Q: What surface does this antibody Fv cover on its target, a host attachment protein from Bacteroidota?

Target: MEKYTNNKEYIGIWLDHSEAHFIRPYIDQGIINTIHSSLESRQRIPGEAADGTRVGKYHSTNNEYTKHQLQQNQIHAFYKQIAEALLSYTDIFIFGPTTAREELENYLLGEMKKKFENKKIRLEASDYMTKNQMVERVIDFFKAHG

Starting binder: VH: QVQLQQSGAELVKPGASVKLSCKASGYTFTRYYMYWVKQRPGQGLEWIGEIYPGDGGTNFNEKFKSKATLTVDKSSSTAYMQLSSLTSEDSAVYYCTRLIGNAYWGQGTLVTVSA VL: DIQMTQSPASLSVSVGETVTITCRASENIFNFLAWYQQKQGKSPQLLVYAASELADGVPSRFSGSGSGTQYSLKINSLQSEDFGSYYCQHYRKRPFTFGGGTKLEIK

Predicted complex (target, then binder):
Amino acid sequence: MEKYTNNKEYIGIWLDHSEAHFIRPYIDQGIINTIHSSLESRQRIPGEAADGTRVGKYHSTNNEYTKHQLQQNQIHAFYKQIAEALLSYTDIFIFGPTTAREELENYLLGEMKKKFENKKIRLEASDYMTKNQMVERVIDFFKAHG
Amino acid sequence: QVQLQQSGAELVKPGASVKLSCKASGYTFTRYYMYWVKQRPGQGLEWIGEIYPGDGGTNFNEKFKSKATLTVDKSSSTAYMQLSSLTSEDSAVYYCTRLIGNAYWGQGTLVTVSA
Amino acid sequence: DIQMTQSPASLSVSVGETVTITCRASENIFNFLAWYQQKQGKSPQLLVYAASELADGVPSRFSGSGSGTQYSLKINSLQSEDFGSYYCQHYRKRPFTFGGGTKLEIK
Repeated sequence: MEKYTNNKEYIGIWLDHSEAHFIRPYIDQGIINTIHSSLESRQRIPGEAADGTRVGKYHSTNNEYTKHQLQQNQIHAFYKQIAEALLSYTDIFIFGPTTAREELENYLLGEMKKKFENKKIRLEASDYMTKNQMVERVIDFFKAHG
Repeated sequence: QVQLQQSGAELVKPGASVKLSCKASGYTFTRYYMYWVKQRPGQGLEWIGEIYPGDGGTNFNEKFKSKATLTVDKSSSTAYMQLSSLTSEDSAVYYCTRLIGNAYWGQGTLVTVSA
Repeated sequence: DIQMTQSPASLSVSVGETVTITCRASENIFNFLAWYQQKQGKSPQLLVYAASELADGVPSRFSGSGSGTQYSLKINSLQSEDFGSYYCQHYRKRPFTFGGGTKLEIK
């Protein structure tokens, strides 16, 4: 029998704005990694005390502007982390219930265009789902479209 | 219940070939990669390569690319690894296992290469 | 190829002690890392995947941590059944190489 080598590297990414699940089809632990956003876990100005009693530093009209900058930096860092993890894959299926899936695609094909422009990237809107449903969807997607 | 049942121990001569089997049960054979791992006595684990039973596609650690051939028989849910041109360096226990992060391993097949 | 450097190679400890085993990857592996336990004469068994996720049935005294190139497996309050060999493995990209192993022996 002639030896056959598979050069495709498949990955599914289910994400919202809090987390991204990396799902390899056809494996036991389907979800092989999760990258967490820091956005929902921390929206404090650097230097804020653990008890939350810090005075003056975070109580001005500039406090809302600073929180917005921190959130944007956290979202950008989240997508950057995901994008760097995705570099070794050739066929990427992005799905999820929020606009995070389109934002991630825009990041990949915008800020990282040279690294991602020759990869197969497909998007699908989905509802919130269980981890088992995520794994099944990724398997079915690549079985049908691989 | 997922089970990977490997073939029995092999005693073979240098220069010969051997074909090891791994029969899968308790799951859909074609939905999961099968991996092969080598362990020499008293030594660590080495990833040999993988096969996807759905299309027969393979990937190998370069160290084993000319040593090992991976195949499947979908009708019997059995994966095979053939080792060629055997030397004493090939004496080891060989495991089949279902994937990275894998909870399911075969029991191992001892191959002893002896003149 | 990504190299995995595991330390220590062996460790002699008593029941009840806390043990930390480390793996260093030659490049960022983005938490694509598993830990296995292998008892004498048995097949390896999965303890941790995705750097920190406990596999089903693994006692909570085991924990994985780390990021980037540095990863650790911690065993709190060591039990007699925990002696054996431990291996890390990355699955960032092929080949999916193992660390050299850590033999955990009873003192």

A: It covers strands and loops near the target's N-terminus, along with neighboring helices. All structures and binding outcomes here are computational estimates, and none has been measured. Binder residues are marked HC (heavy chain) or LC (light chain), and unmarked residues are the target's. Numbering is sequential along each chain.

Q: I'm worried that the first step, LC F30G with LC F32S, might wreck binding. Should I be?

A: Yes, binding is predicted to worsen sharply. LC Phe30 lies against Glu84 and Ala85, and LC Phe32 against Phe22, Ile32 and Asn33. The variant has no reliable pose, but removing both rings probably costs that packing.

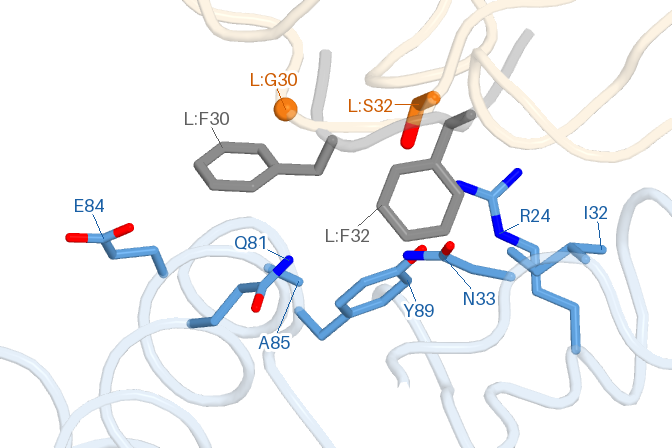
LC F30G and LC F32S near Ile32, Asn33, Glu84 and Ala85, with old side chains gray, new ones orange and target residues blue. Dashes in these pictures mark polar contacts in a single prediction; the text goes by what most predictions agree on, which may be fewer bonds.

Q: Verdict on LC F32E?

A: Detrimental, by prediction. The new contacts are uncertain, but a carboxylate probably suits the largely nonpolar patch around Phe22 and Ile32 less well than a phenyl ring does.

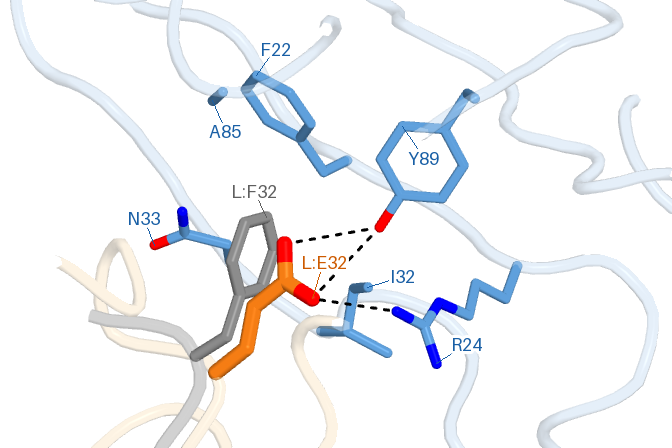
LC F32E beside the target's Phe22, Ile32 and Asn33.

Q: Should I expect LC A50V to boost binding?

A: No, expect a steep decline. LC Ala50 only grazes Ile32 and Asn33. Branched valine may not fit there, though no dependable structure confirms that.

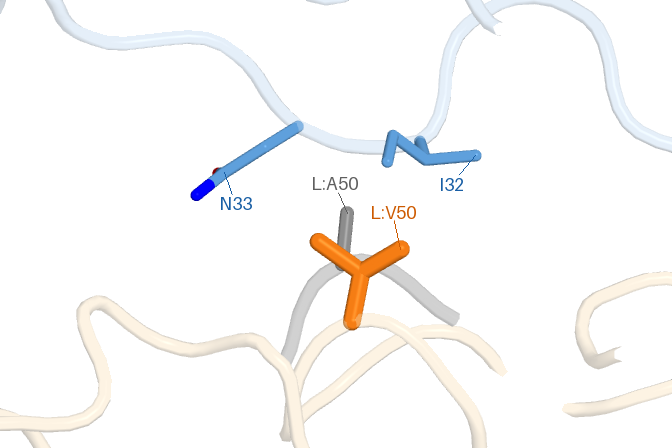
LC A50V beside the target's Ile32 and Asn33.

Q: Imagine the current lead with just LC F32W and LC R94Y. How would its affinity compare?

A: Predicted affinity is much lower. LC Arg94 forms a salt bridge with Glu9, despite the like charge of Arg24 nearby. Tyrosine cannot keep that bridge, and tryptophan may crowd Phe22 and Ile32. The pose is unresolved, and either substitution could be responsible.

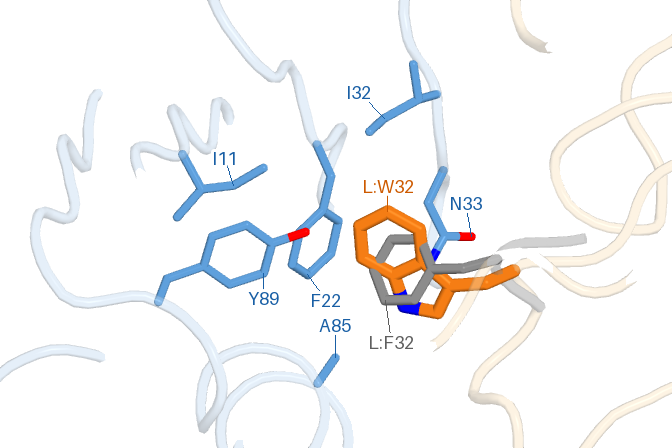
LC F32W among the target's Phe22, Ile32, Asn33 and Ala85.

Q: How would you describe the impact of HC G57W on binding?

A: Negative, the predictions suggest. HC Gly57 brushes Tyr4 and Asn6, whose backbone pairs with that of HC Thr58. A bulky indole might disturb this pairing, although its placement is uncertain.

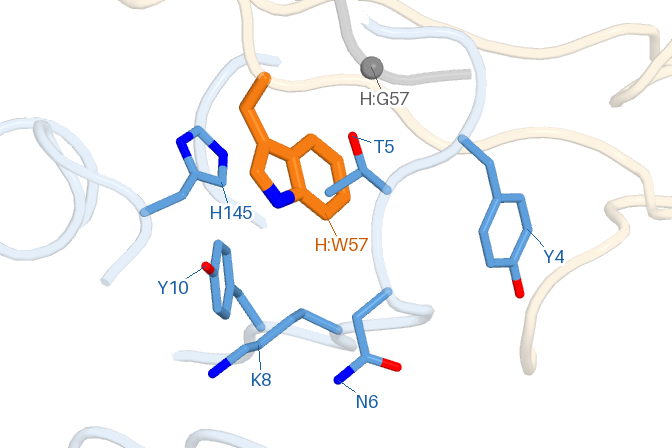
HC G57W near the target's Tyr4, Thr5 and Asn6.

Q: Should I worry about LC F30H with LC F32W?

A: Yes, binding is predicted to be far worse, with no trustworthy pose. Histidine replaces the ring against Glu84 and Ala85, while tryptophan enlarges the one against Phe22 and Ile32. Both pairs containing LC F32W fare badly, which casts suspicion on it without isolating it.

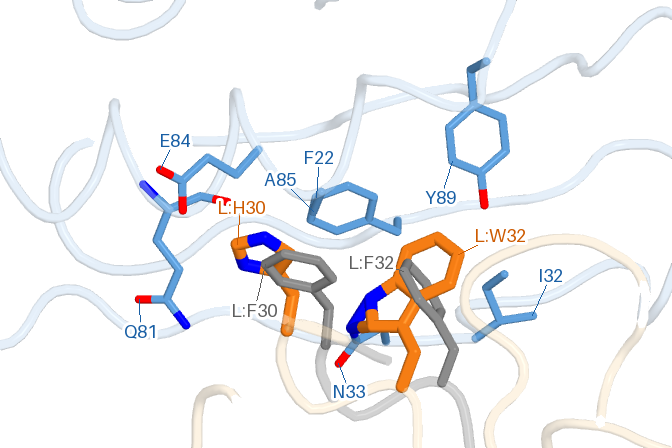
LC F30H and LC F32W near the target's Phe22, Ile32, Glu84 and Ala85.

Q: Verdict on HC G101A with LC R92S?

A: Detrimental, as modelled. HC Gly101 just reaches Gln29, while LC Arg92 rests on Ala85 and hydrogen-bonds to the backbone of Glu84 and Ala85. Serine is probably too short to do likewise, but the new contacts are unknown and the alanine may also matter.

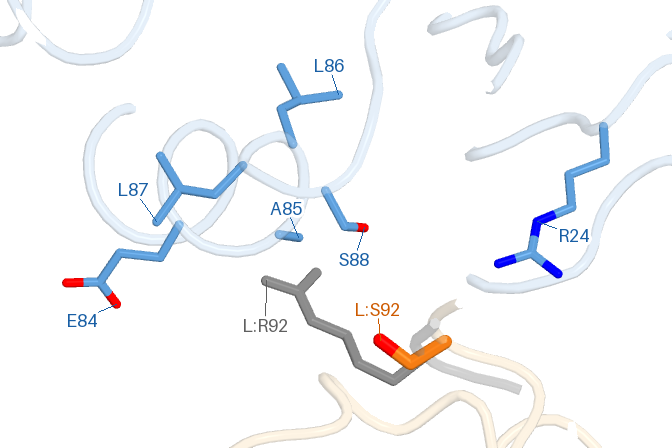
LC R92S beside the target's Glu84, Ala85 and Ser88.

Q: Should I expect a boost from LC N31H?

A: No, expect a decline. LC Asn31 makes only glancing contact with Asn33, and the histidine cannot be placed reliably, so the contacts don't explain this result.

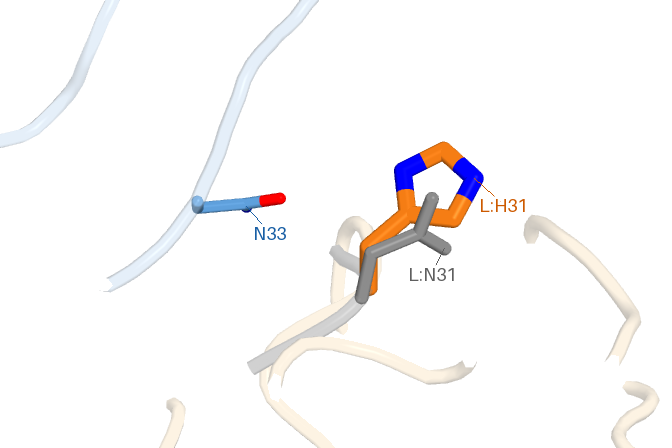
LC N31H beside the target's Asn33.

Q: Suppose only LC Y91R separates a variant from the current lead. How would affinity compare?

A: It is computed to be much lower. LC Tyr91 lies against Ile32 and hydrogen-bonds to its backbone. No clear pose emerges, but flexible, charged arginine is plausibly a poor partner for that hydrophobic side chain.

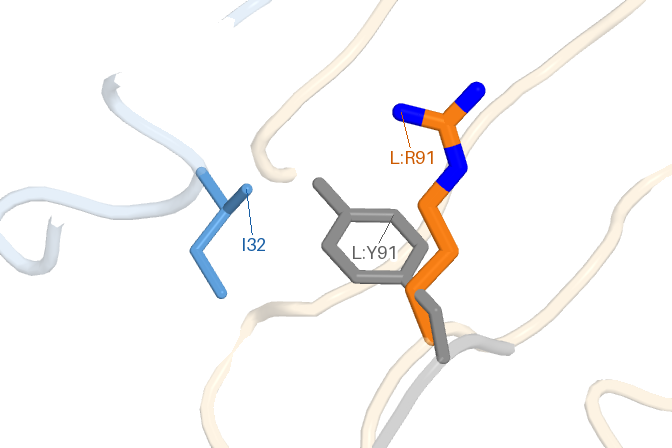
LC Y91R, overlaid on the earlier design's pose, beside the target's Ile32.

Q: What impact does HC I100L have on binding?

A: A positive one, by prediction, so this becomes the current lead. HC Ile100 only skims Arg24 and Ile27, whereas leucine settles against Ile27 and its backbone hydrogen-bonds to Gln29. Moving the branch point outward probably improves the fit. Elsewhere, HC Arg31 loses its packing against Ile139.

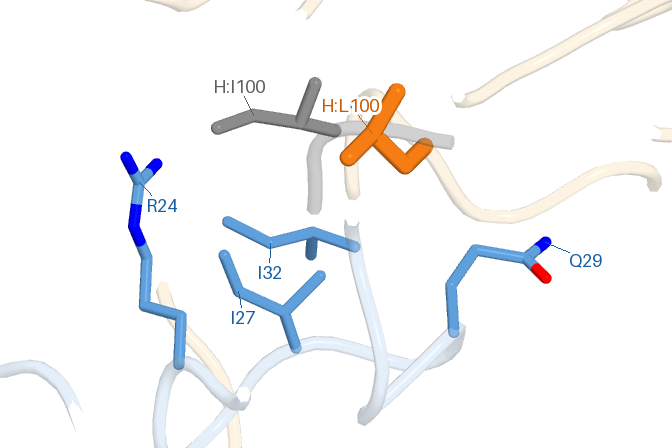
HC I100L among the target's Arg24, Ile27 and Gln29.

Q: I'm worried about HC R31F with HC L100A. Should I be?

A: Yes, predicted binding falls far below the current lead's. The geometry is uncertain, but phenylalanine cannot keep HC Arg31's salt bridge to Glu136, and alanine probably loses HC Leu100's reach to Ile27. Their effects can't be separated.

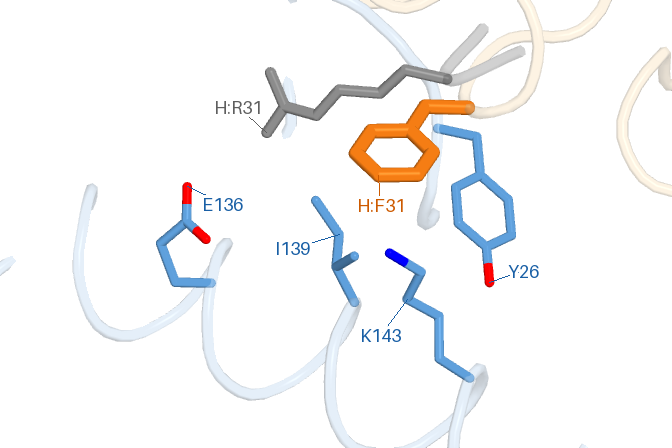
HC R31F, overlaid on the earlier design's pose, near the target's Glu136, Ile139 and Lys143.

Q: Verdict on HC E50R with LC F30H?

A: Beneficial, as modelled, and both carry forward. LC His30 keeps the phenylalanine's packing against Glu84 and Ala85 and its backbone hydrogen bond to Asn33. Neither residue at HC 50 contacts the target steadily. The pose shifts and LC Ala50 now rests on Asn33, but the contacts don't reveal which substitution helps.

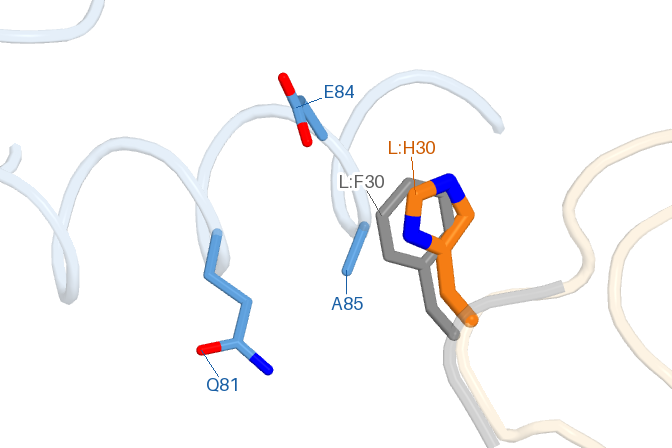
LC F30H near the target's Gln81, Glu84 and Ala85.

Q: Should I expect HC Y52R with LC F96M to boost binding?

A: Yes, a boost is predicted, and both join the current lead. HC Tyr52 has no steady contact going into this step, whereas arginine lies along Tyr26 and hydrogen-bonds to it and to Gly146's backbone. LC 96 has no steady target contact before or after.

As the pose shifts, HC Tyr35 meets Ile27, HC Arg50 hydrogen-bonds to Lys8's backbone, and HC Thr58 pairs with Tyr4's backbone, while LC Ala50 loses its packing against Asn33. The reach and hydrogen-bond donors of HC Arg52 plausibly help, though this step doesn't isolate them.

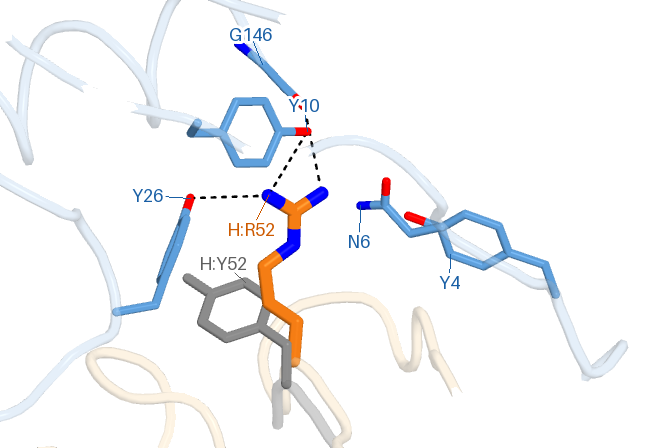
HC Y52R near the target's Tyr26 and Gly146.

Q: Imagine adding only HC L99I and LC F32H. How would affinity compare?

A: Expect it to be much lower than the current lead's. HC Leu99 lightly touches Ile27 and Asp28, while LC Phe32 nestles among Phe22, Ile32, Asn33 and Ala85. Smaller, more polar histidine may fill that site poorly, but the pose is unsettled and the isoleucine could contribute.

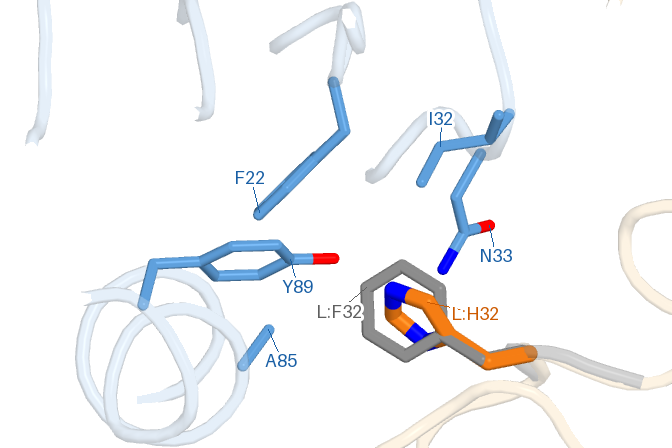
LC F32H, overlaid on the earlier design's pose, among the target's Phe22, Ile32, Asn33 and Ala85.

Q: How would you describe the impact of HC G57R with HC G101Y?

A: Strongly negative, by prediction. HC Gly57 brushes Tyr4 and Asn6, and arginine brushes only Asn6. HC Gly101 grazes Asp28 and Gln29, and tyrosine gains packing against Gln29. However, HC Arg31 loses its bridge to Glu136, HC Tyr35 its packing against Ile27, and HC Arg50 its bond to Lys8. The added bulk may unseat the binder.

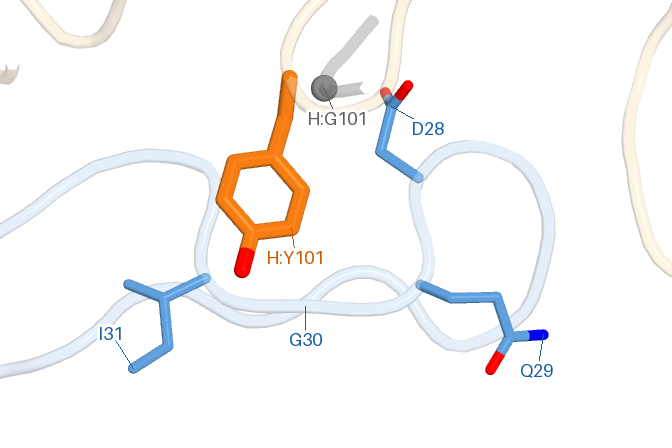
HC G101Y near the target's Asp28 and Gln29.

Q: Which design comes out best overall?

A: The one carrying HC E50R, HC Y52R, HC I100L, LC F30H and LC F96M. It is predicted to bind far better than the starting design, with a confidently modelled interface.

Its sequence: VH: QVQLQQSGAELVKPGASVKLSCKASGYTFTRYYMYWVKQRPGQGLEWIGRIRPGDGGTNFNEKFKSKATLTVDKSSSTAYMQLSSLTSEDSAVYYCTRLLGNAYWGQGTLVTVSA VL: DIQMTQSPASLSVSVGETVTITCRASENIHNFLAWYQQKQGKSPQLLVYAASELADGVPSRFSGSGSGTQYSLKINSLQSEDFGSYYCQHYRKRPMTFGGGTKLEIK

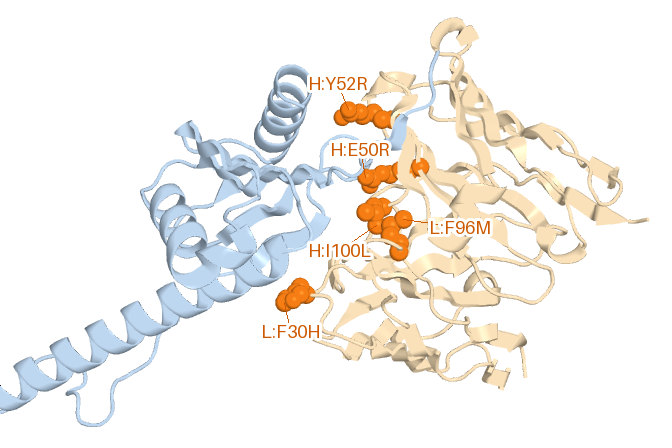
The whole final complex, with the target pale blue, the binder pale orange and side chains that differ from the start as orange spheres.

Q: What does this target want from a binder?

A: The predictions favor aromatic packing around Phe22 and Ile32, supplied by LC Phe32 and LC Tyr91. Along the loop from Tyr26 to Gln29, they favor tyrosines at HC 32, HC 33, HC 35, HC 104 and LC 49, with leucine at HC 100. A ring at LC 30, histidine in the best design, covers Glu84 and Ala85.

Arginines supply much of the polar contact. HC Arg31 pairs with Glu136, HC Arg98 with Asp28, and both HC Arg50 and LC Arg94 with Glu9. HC Arg52 and LC Arg92 reach the target's backbone, and HC Thr58 adds backbone pairing with Tyr4 and Asn6.

The predictions disfavor replacing LC Phe32, putting arginine at LC 91 or histidine at LC 31, and adding bulk at LC Ala50, HC Gly57 or possibly HC Gly101. A residue that hardly touches this target doesn't necessarily have room to grow.